# Design review: a minibinder against the Lcl C-terminal domain-containing protein

The target was the Lcl C-terminal domain-containing protein from Campylobacterota.

Target sequence: MNKNQLTTRKSTALILGKSKSLLGVTKKLLEGKSSGLVNAKRDDISIIGDLMWEKESRMMNWYEATEYAKNLRLGGYDDWRLASKEELGDIVTLCGVELAVHDEDGWNDIWDKNQKNKAYQDCYKEKGFTSGFYWSSTDYANTINEALYVVFYYGYQGYDNKQFSYYVRCVRNGQ

Starting binder sequence: MDEETLAALLMLIQLRESAKEVGADEAIELFEEFIKEVEENGGDPTEEEVEEASAKVHKAIMKKRRE

Predicted starting complex, target first:
Amino acid sequence: MNKNQLTTRKSTALILGKSKSLLGVTKKLLEGKSSGLVNAKRDDISIIGDLMWEKESRMMNWYEATEYAKNLRLGGYDDWRLASKEELGDIVTLCGVELAVHDEDGWNDIWDKNQKNKAYQDCYKEKGFTSGFYWSSTDYANTINEALYVVFYYGYQGYDNKQFSYYVRCVRNGQ
Amino acid sequence: MDEETLAALLMLIQLRESAKEVGADEAIELFEEFIKEVEENGGDPTEEEVEEASAKVHKAIMKKRRE
Repeated sequence: MNKNQLTTRKSTALILGKSKSLLGVTKKLLEGKSSGLVNAKRDDISIIGDLMWEKESRMMNWYEATEYAKNLRLGGYDDWRLASKEELGDIVTLCGVELAVHDEDGWNDIWDKNQKNKAYQDCYKEKGFTSGFYWSSTDYANTINEALYVVFYYGYQGYDNKQFSYYVRCVRNGQ
Repeated sequence: MDEETLAALLMLIQLRESAKEVGADEAIELFEEFIKEVEENGGDPTEEEVEEASAKVHKAIMKKRRE
């Protein structure tokens, strides 16, 4: 009888059970927060560079994000949209670091430098972004089911299946 | 646990689902190791701890995708 195999099997089962519980609790709390933001004040707009951005970020999948942007009337404007990968990446470079890009050599080193850069971390947070994943409007060219995102914690442009819920912060051309 | 830490945990949990989709077994093992550490500590993780775990899991996913 191998006690190590039995102990390892029990520990793994507990970890898997806890991860499902964390998912359920986390989703319920974030859903409550997002519903409150739909009724936010008309002055919930930030100007960053040449663009107007929603002040708040909301989690939803990519398909929901596209419909949300089409229906958004914040500030009385009707031309809200998802930001492109370039517009999200511009926040990273505006904050003084290089963007790590999934298909470019050296992304691993750039990622590590950005993650440890205190001034960069403070900069995007002061502009109202969380450390999390932000959906872009840009489809990933190799599939129809994937889109590009930017993760601010390490200044990284990646891609994932459109069904996952990530942050959305809509933009429009400023004036 | 505050809202920022809960949001970070949701991101980490979705990374686990992304890892499963692409068969990134190392990423799943890193996720499970983090959950074990949270259980053993008996308290809520900090936002920074969740973000650091997420970075490790995510990097393993992207290395797998690049193969």

All structures and binding effects described here were predicted by computation, not measured.

## 1. Ser18 to Arg, Lys59 to Arg

The predicted verdict on mutating binder Ser18 and Lys59 to Arg was detrimental. Arg18, in helix 1, formed salt bridges with target Glu146 and Asp160 but gave up serine's packing against Phe164. Arg59, in helix 3, kept most of lysine's contacts. The added charge pairing evidently did not compensate for the other changes.

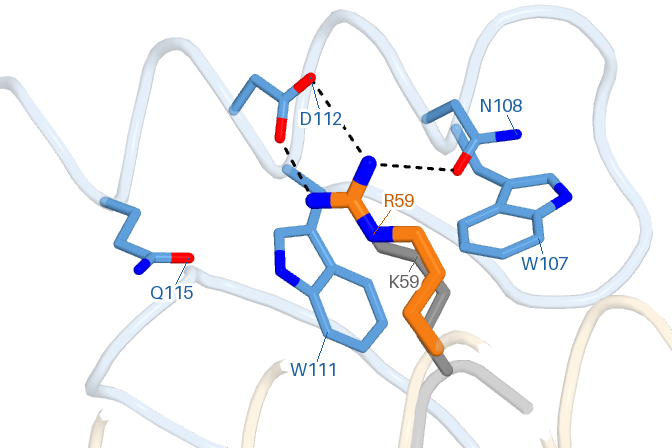
Lys59 to Arg, with the old side chain gray, the new one orange, and target residues including Trp107, Trp111 and Asp112 blue. Dashes in these pictures mark polar contacts in a single prediction; only those that persist from model to model count as bonds in the text.

## 2. Glu51 to Lys, Lys59 to Leu

When Glu51 to Lys and Lys59 to Leu were introduced, the prediction was much looser binding. Lys51 kept the hydrogen bond to target Ser131 but put a positive charge near target Lys125. Leu59 touched only Trp107 on the target, losing Trp111, the Asn108 hydrogen bond and the Asp112 salt bridge. Both repulsion and lost polar contacts may have contributed.

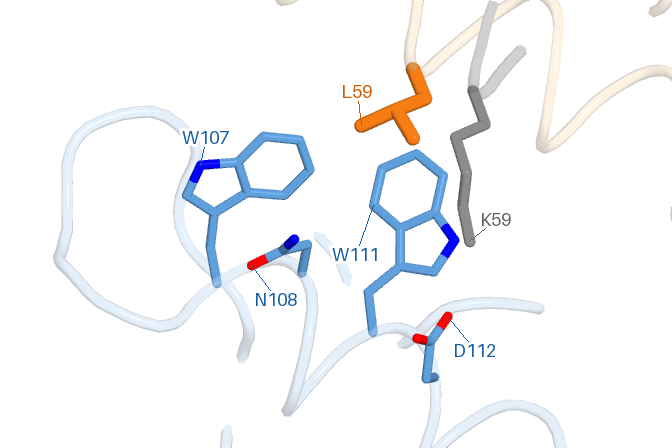
Lys59 to Leu beside target Trp107, Asn108, Trp111 and Asp112.

## 3. Leu9 to Ile, Glu52 to Pro, Arg65 to Tyr

Given Leu9 to Ile, Glu52 to Pro and Arg65 to Tyr, binding was expected to be greatly diminished. The variant could not be placed reliably on the target. Tyrosine could not reproduce Arg65's salt bridges with target Glu146 and Asp160, and proline may have disrupted helix 3.

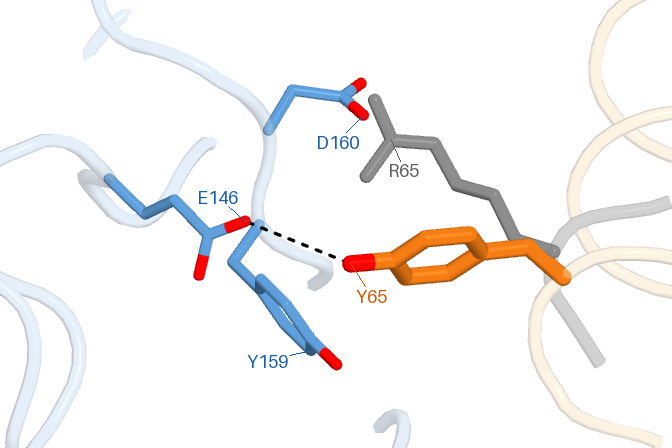
Arg65 to Tyr with target Glu146, Tyr159 and Asp160.

## 4. Lys36 to Met, His58 to Met

The computation for Lys36 to Met and His58 to Met gave far weaker binding. Met58 still occupied the target's aromatic pocket of Trp111, Phe133, Tyr149, Tyr154 and Tyr156, but lacked histidine's hydrogen bonds to Tyr149 and Tyr154. Met36, in helix 2, newly touched target Ile15. Filling the pocket was perhaps insufficient without satisfying its hydroxyl groups.

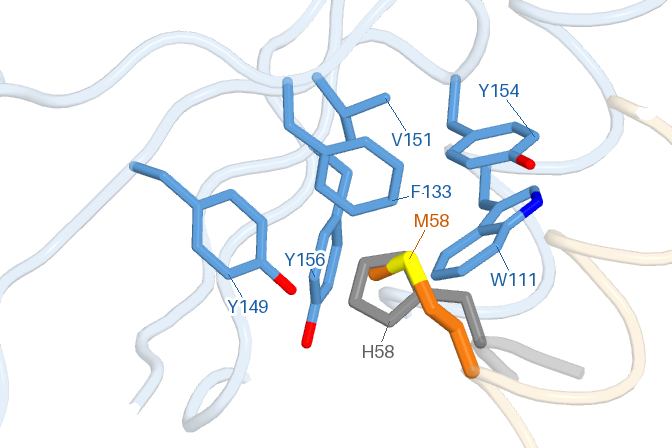
His58 to Met among target Trp111, Phe133, Tyr149, Tyr154 and Tyr156.

## 5. Leu9 to Phe, Glu52 to Tyr, Lys59 to Glu

Introduced into the parent sequence, Leu9 to Phe, Glu52 to Tyr and Lys59 to Glu produced a large predicted loss in binding. Phe9 reached target Leu22, while Tyr52 only grazed the surface. Glu59 still hydrogen-bonded to target Asn108, but replaced the salt-bridge partner of target Asp112 with another acid, a plausible liability.

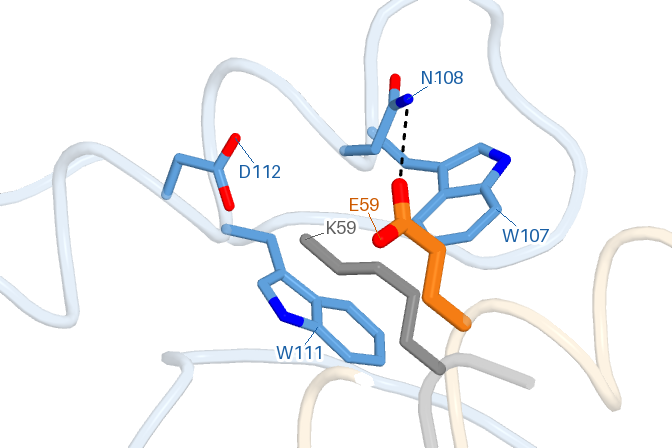
Lys59 to Glu near target Trp107, Asn108, Trp111 and Asp112.

## 6. Phe31 to Val, His58 to Leu, Met62 to Leu

The variant with Phe31 to Val, His58 to Leu and Met62 to Leu was judged detrimental in the modelling. Leu58 lost the hydrogen bonds to the target's tyrosines. Leu62 retained target Trp107 but no longer reached Tyr156 or Tyr159, and binder position 31 made no lasting contact either way. Leucine appeared to suit this aromatic patch poorly.

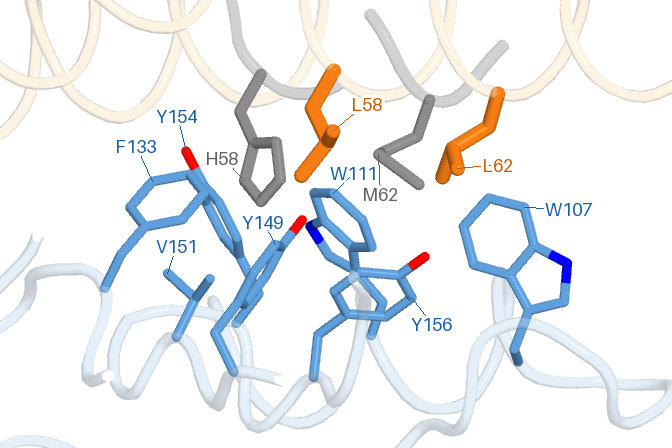
His58 to Leu and Met62 to Leu with target Trp107, Tyr149, Tyr154 and Tyr156.

## 7. Ile13 to Val, Ser18 to His, Ile35 to Tyr

With Ile13 to Val, Ser18 to His and Ile35 to Tyr in place, modelled binding loosened. Val13 exchanged target Leu22 for Ile15, Leu16 and Ser19. His18 kept serine's partners, and Tyr35 met target Leu16 and Gly17. Binder Gln14 and Glu17 lost their packing against target Ser165 and Phe164, respectively, which may have outweighed those additions.

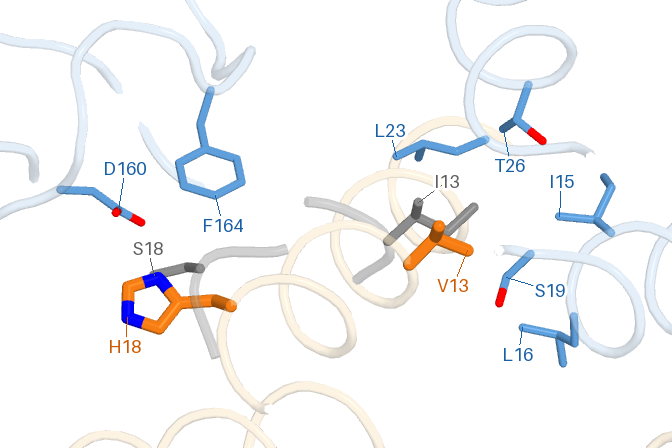
Ile13 to Val and Ser18 to His with target Ile15, Leu23, Asp160 and Phe164.

## 8. Ser18 to Leu, Lys59 to Thr

Given Ser18 to Leu and Lys59 to Thr, the model expected sharply diminished binding. No dependable complex emerged to explain it. Leucine could not supply serine's hydrogen bond to target Asp160, nor threonine the salt bridge to target Asp112.

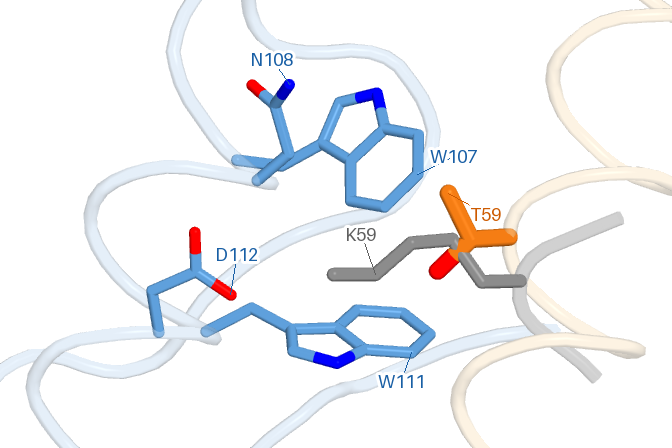
Lys59 to Thr beside target Trp107, Asn108, Trp111 and Asp112.

## 9. Arg16 to Phe, Ser18 to Lys

For Arg16 to Phe with Ser18 to Lys, computed binding was weaker. Phe16 settled against target Leu16, which arginine had only brushed. Lys18 formed a salt bridge with target Asp160, but both it and binder Glu17 lost target Phe164. As with Arg18, a long cation seemed to gain charge pairing at the expense of packing.

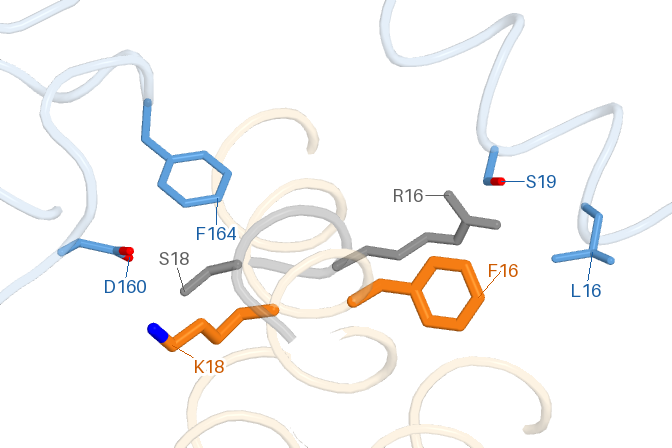
Arg16 to Phe and Ser18 to Lys with target Leu16, Ser19, Asp160 and Phe164.

## 10. Arg16 to Tyr, Ser18 to Lys, Arg66 to Lys

Placed in the parent sequence, Arg16 to Tyr, Ser18 to Lys and Arg66 to Lys produced a predicted loss in binding. Tyr16 hardly engaged, and Lys18 again paired with target Asp160 without Phe164. Lys66 lost arginine's hydrogen bond to the target's His102 backbone, its Asp105 salt bridge and most of its Trp107 contact, suggesting a role for the flat guanidinium group.

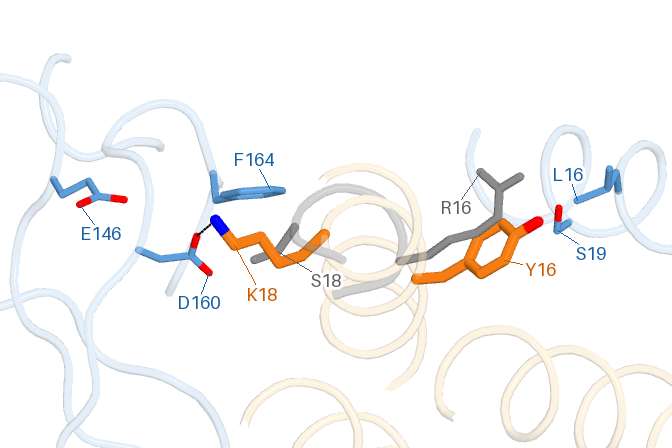
Arg16 to Tyr and Ser18 to Lys with target Leu16, Glu146, Asp160 and Phe164.

## 11. Arg16 to Ile, Glu32 to Pro, Glu47 to Phe

The computed verdict on Arg16 to Ile, Glu32 to Pro and Glu47 to Phe was strongly detrimental. Phe47 gained packing against target Tyr153, while Ile16 and Pro32 had no persistent contacts. Binder His58 lost its hydrogen bond to target Tyr154, and helix 1 lost packing with target Leu30 and Met59. Proline may have distorted helix 2 and unsettled its neighbours.

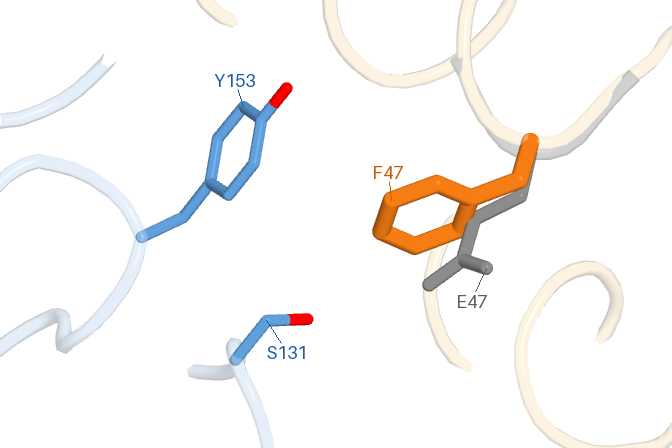
Glu47 to Phe near target Ser131 and Tyr153, with the old binder overlaid on the new pose.

## 12. Ile13 to Lys, Ser18 to Thr

Once Ile13 to Lys and Ser18 to Thr were introduced, predicted binding became far looser. The binder's placement was uncertain. Ile13 had rested against target Leu22 and Leu23, so a charge on that hydrophobic surface was a plausible cause, though not an isolated one.

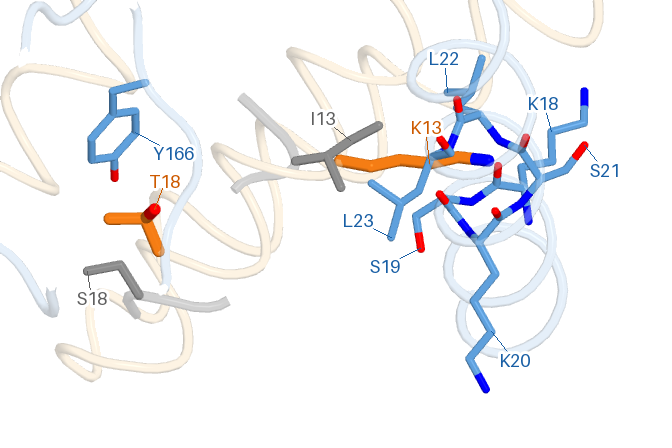
Ile13 to Lys and Ser18 to Thr, overlaid on the earlier pose, with target Lys20, Leu22, Leu23 and Tyr166.

## 13. Ala55 to Ser, Met62 to Glu

Given Ala55 to Ser and Met62 to Glu, binding was expected to improve. Ser55 kept alanine's packing against target Tyr154 and added hydrogen bonds to Trp111 and Gln115. Glu62 retained target Trp107, exchanged Tyr159 for Trp111 and hydrogen-bonded to Tyr156. Both supplied polar partners for aromatic side chains, which probably helped, although their contributions could not be separated. This variant became the parent sequence.

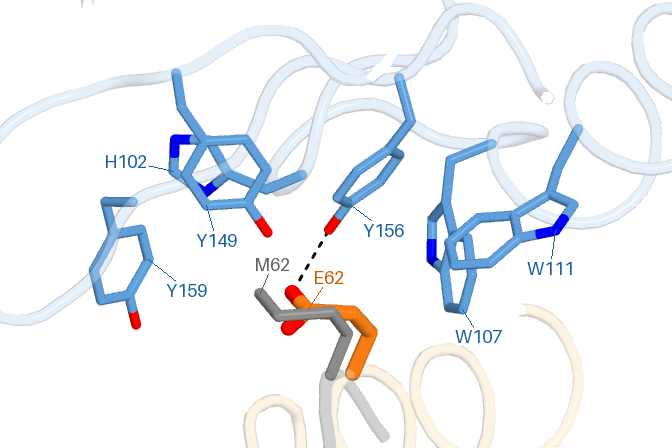
Met62 to Glu among target Trp107, Trp111, Tyr156 and Tyr159.

## 14. Asp25 to Glu, Ile35 to Met

For Asp25 to Glu and Ile35 to Met, computed binding was essentially unaltered. In helix 2, position 25 stayed out of the interface, and position 35 traded target Leu16 for Leu14, apparently an even hydrophobic exchange. Neither mutation was kept.

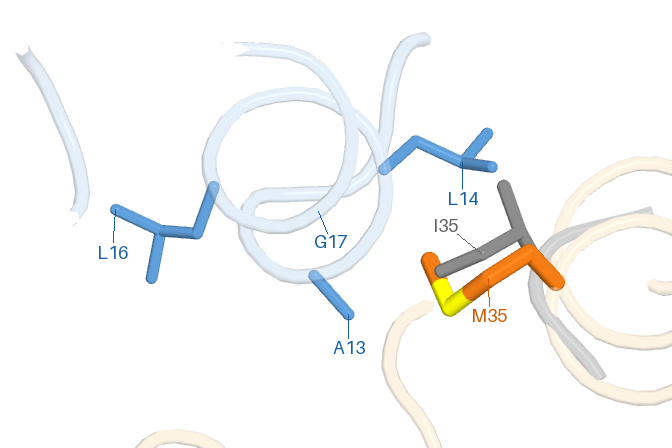
Ile35 to Met beside target Ala13, Leu14, Leu16 and Gly17.

## 15. Ala8 to Leu, Ser18 to Thr, Lys59 to Asn

Added to the parent sequence, Ala8 to Leu, Ser18 to Thr and Lys59 to Asn produced a predicted gain in binding. Leu8 only skimmed target Ser131 and Gly132, but nearby binder Glu4 and Ala7 gained packing with target Thr130, Met59 and Tyr167. Thr18 hydrogen-bonded to target Asp160, whereas this parent's serine had only touched Phe164. Asn59 kept target Trp107, Trp111 and the Asn108 hydrogen bond without the Asp112 salt bridge.

Neither that bridge nor position 18's packing therefore seemed essential. No single mutation could be credited, and all three were carried forward.

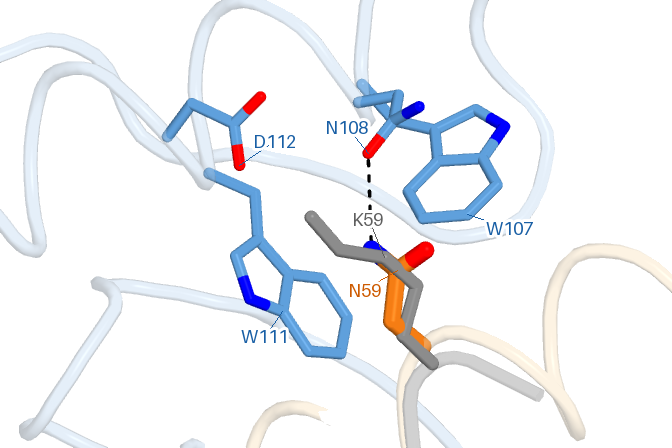
Lys59 to Asn with target Trp107, Asn108, Trp111 and Asp112.

## 16. Leu10 to Tyr, Glu17 to Met, Ile35 to Lys

The variant with Leu10 to Tyr, Glu17 to Met and Ile35 to Lys was predicted to be severely detrimental. It gave no trustworthy pose. Leu10 had nestled among target Leu23, Thr26, Lys27, Leu30 and Met59, where tyrosine may have been too bulky. Lys35 replaced a hydrophobic partner of target Ile15 and Leu16, and Met17 replaced a partner of target Phe164.

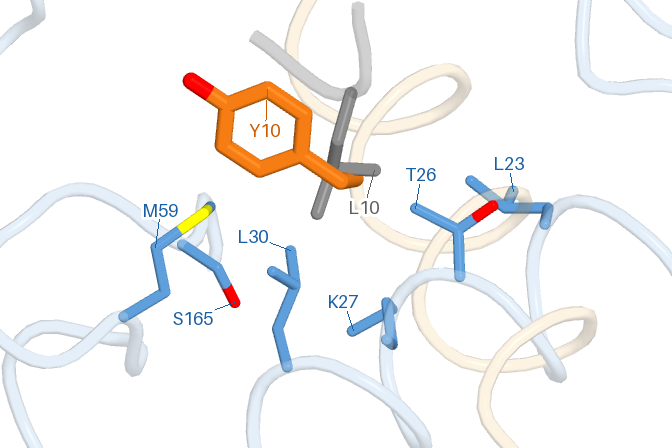
Leu10 to Tyr, overlaid on the earlier pose, among target Leu23, Thr26, Lys27, Leu30 and Met59.

## What the predictions favored

The best design was variant 15, predicted to bind far better than the start. It carried Ala8 to Leu, Ser18 to Thr, Ala55 to Ser, Lys59 to Asn and Met62 to Glu.

Final binder sequence: MDEETLALLLMLIQLRETAKEVGADEAIELFEEFIKEVEENGGDPTEEEVEEASSKVHNAIEKKRRE

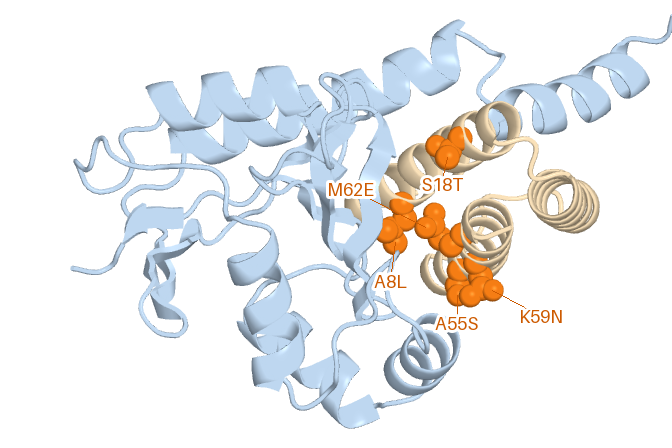
The final complex, with the target pale blue, the binder pale orange and the mutated side chains as orange spheres.

On helix 3, the predictions favored side chains that both packed against the target's aromatic patch and made hydrogen bonds: Ser55 to target Trp111 and Gln115, His58 to Tyr149 and Tyr154, Asn59 to Asn108, and Glu62 to Tyr156. Binder Glu51 and Arg66 flanked them, engaging target Ser131 and Asp105, respectively.

Elsewhere they favored hydrophobic residues at binder positions 10, 13 and 35 against the target's N-terminal helical region, with binder Met11 and Leu15, both untested, covering target Phe133. Position 18 appeared to suit a small hydroxyl side chain facing target Asp160.

Because mutations always came in groups, the cautions remained inferences. The predictions disfavored prolines within helices, lysine at binder positions 13, 35 or 51, tyrosine at 10, large residues at 18, nonpolar replacements for His58, and leucine, threonine or glutamate at 59.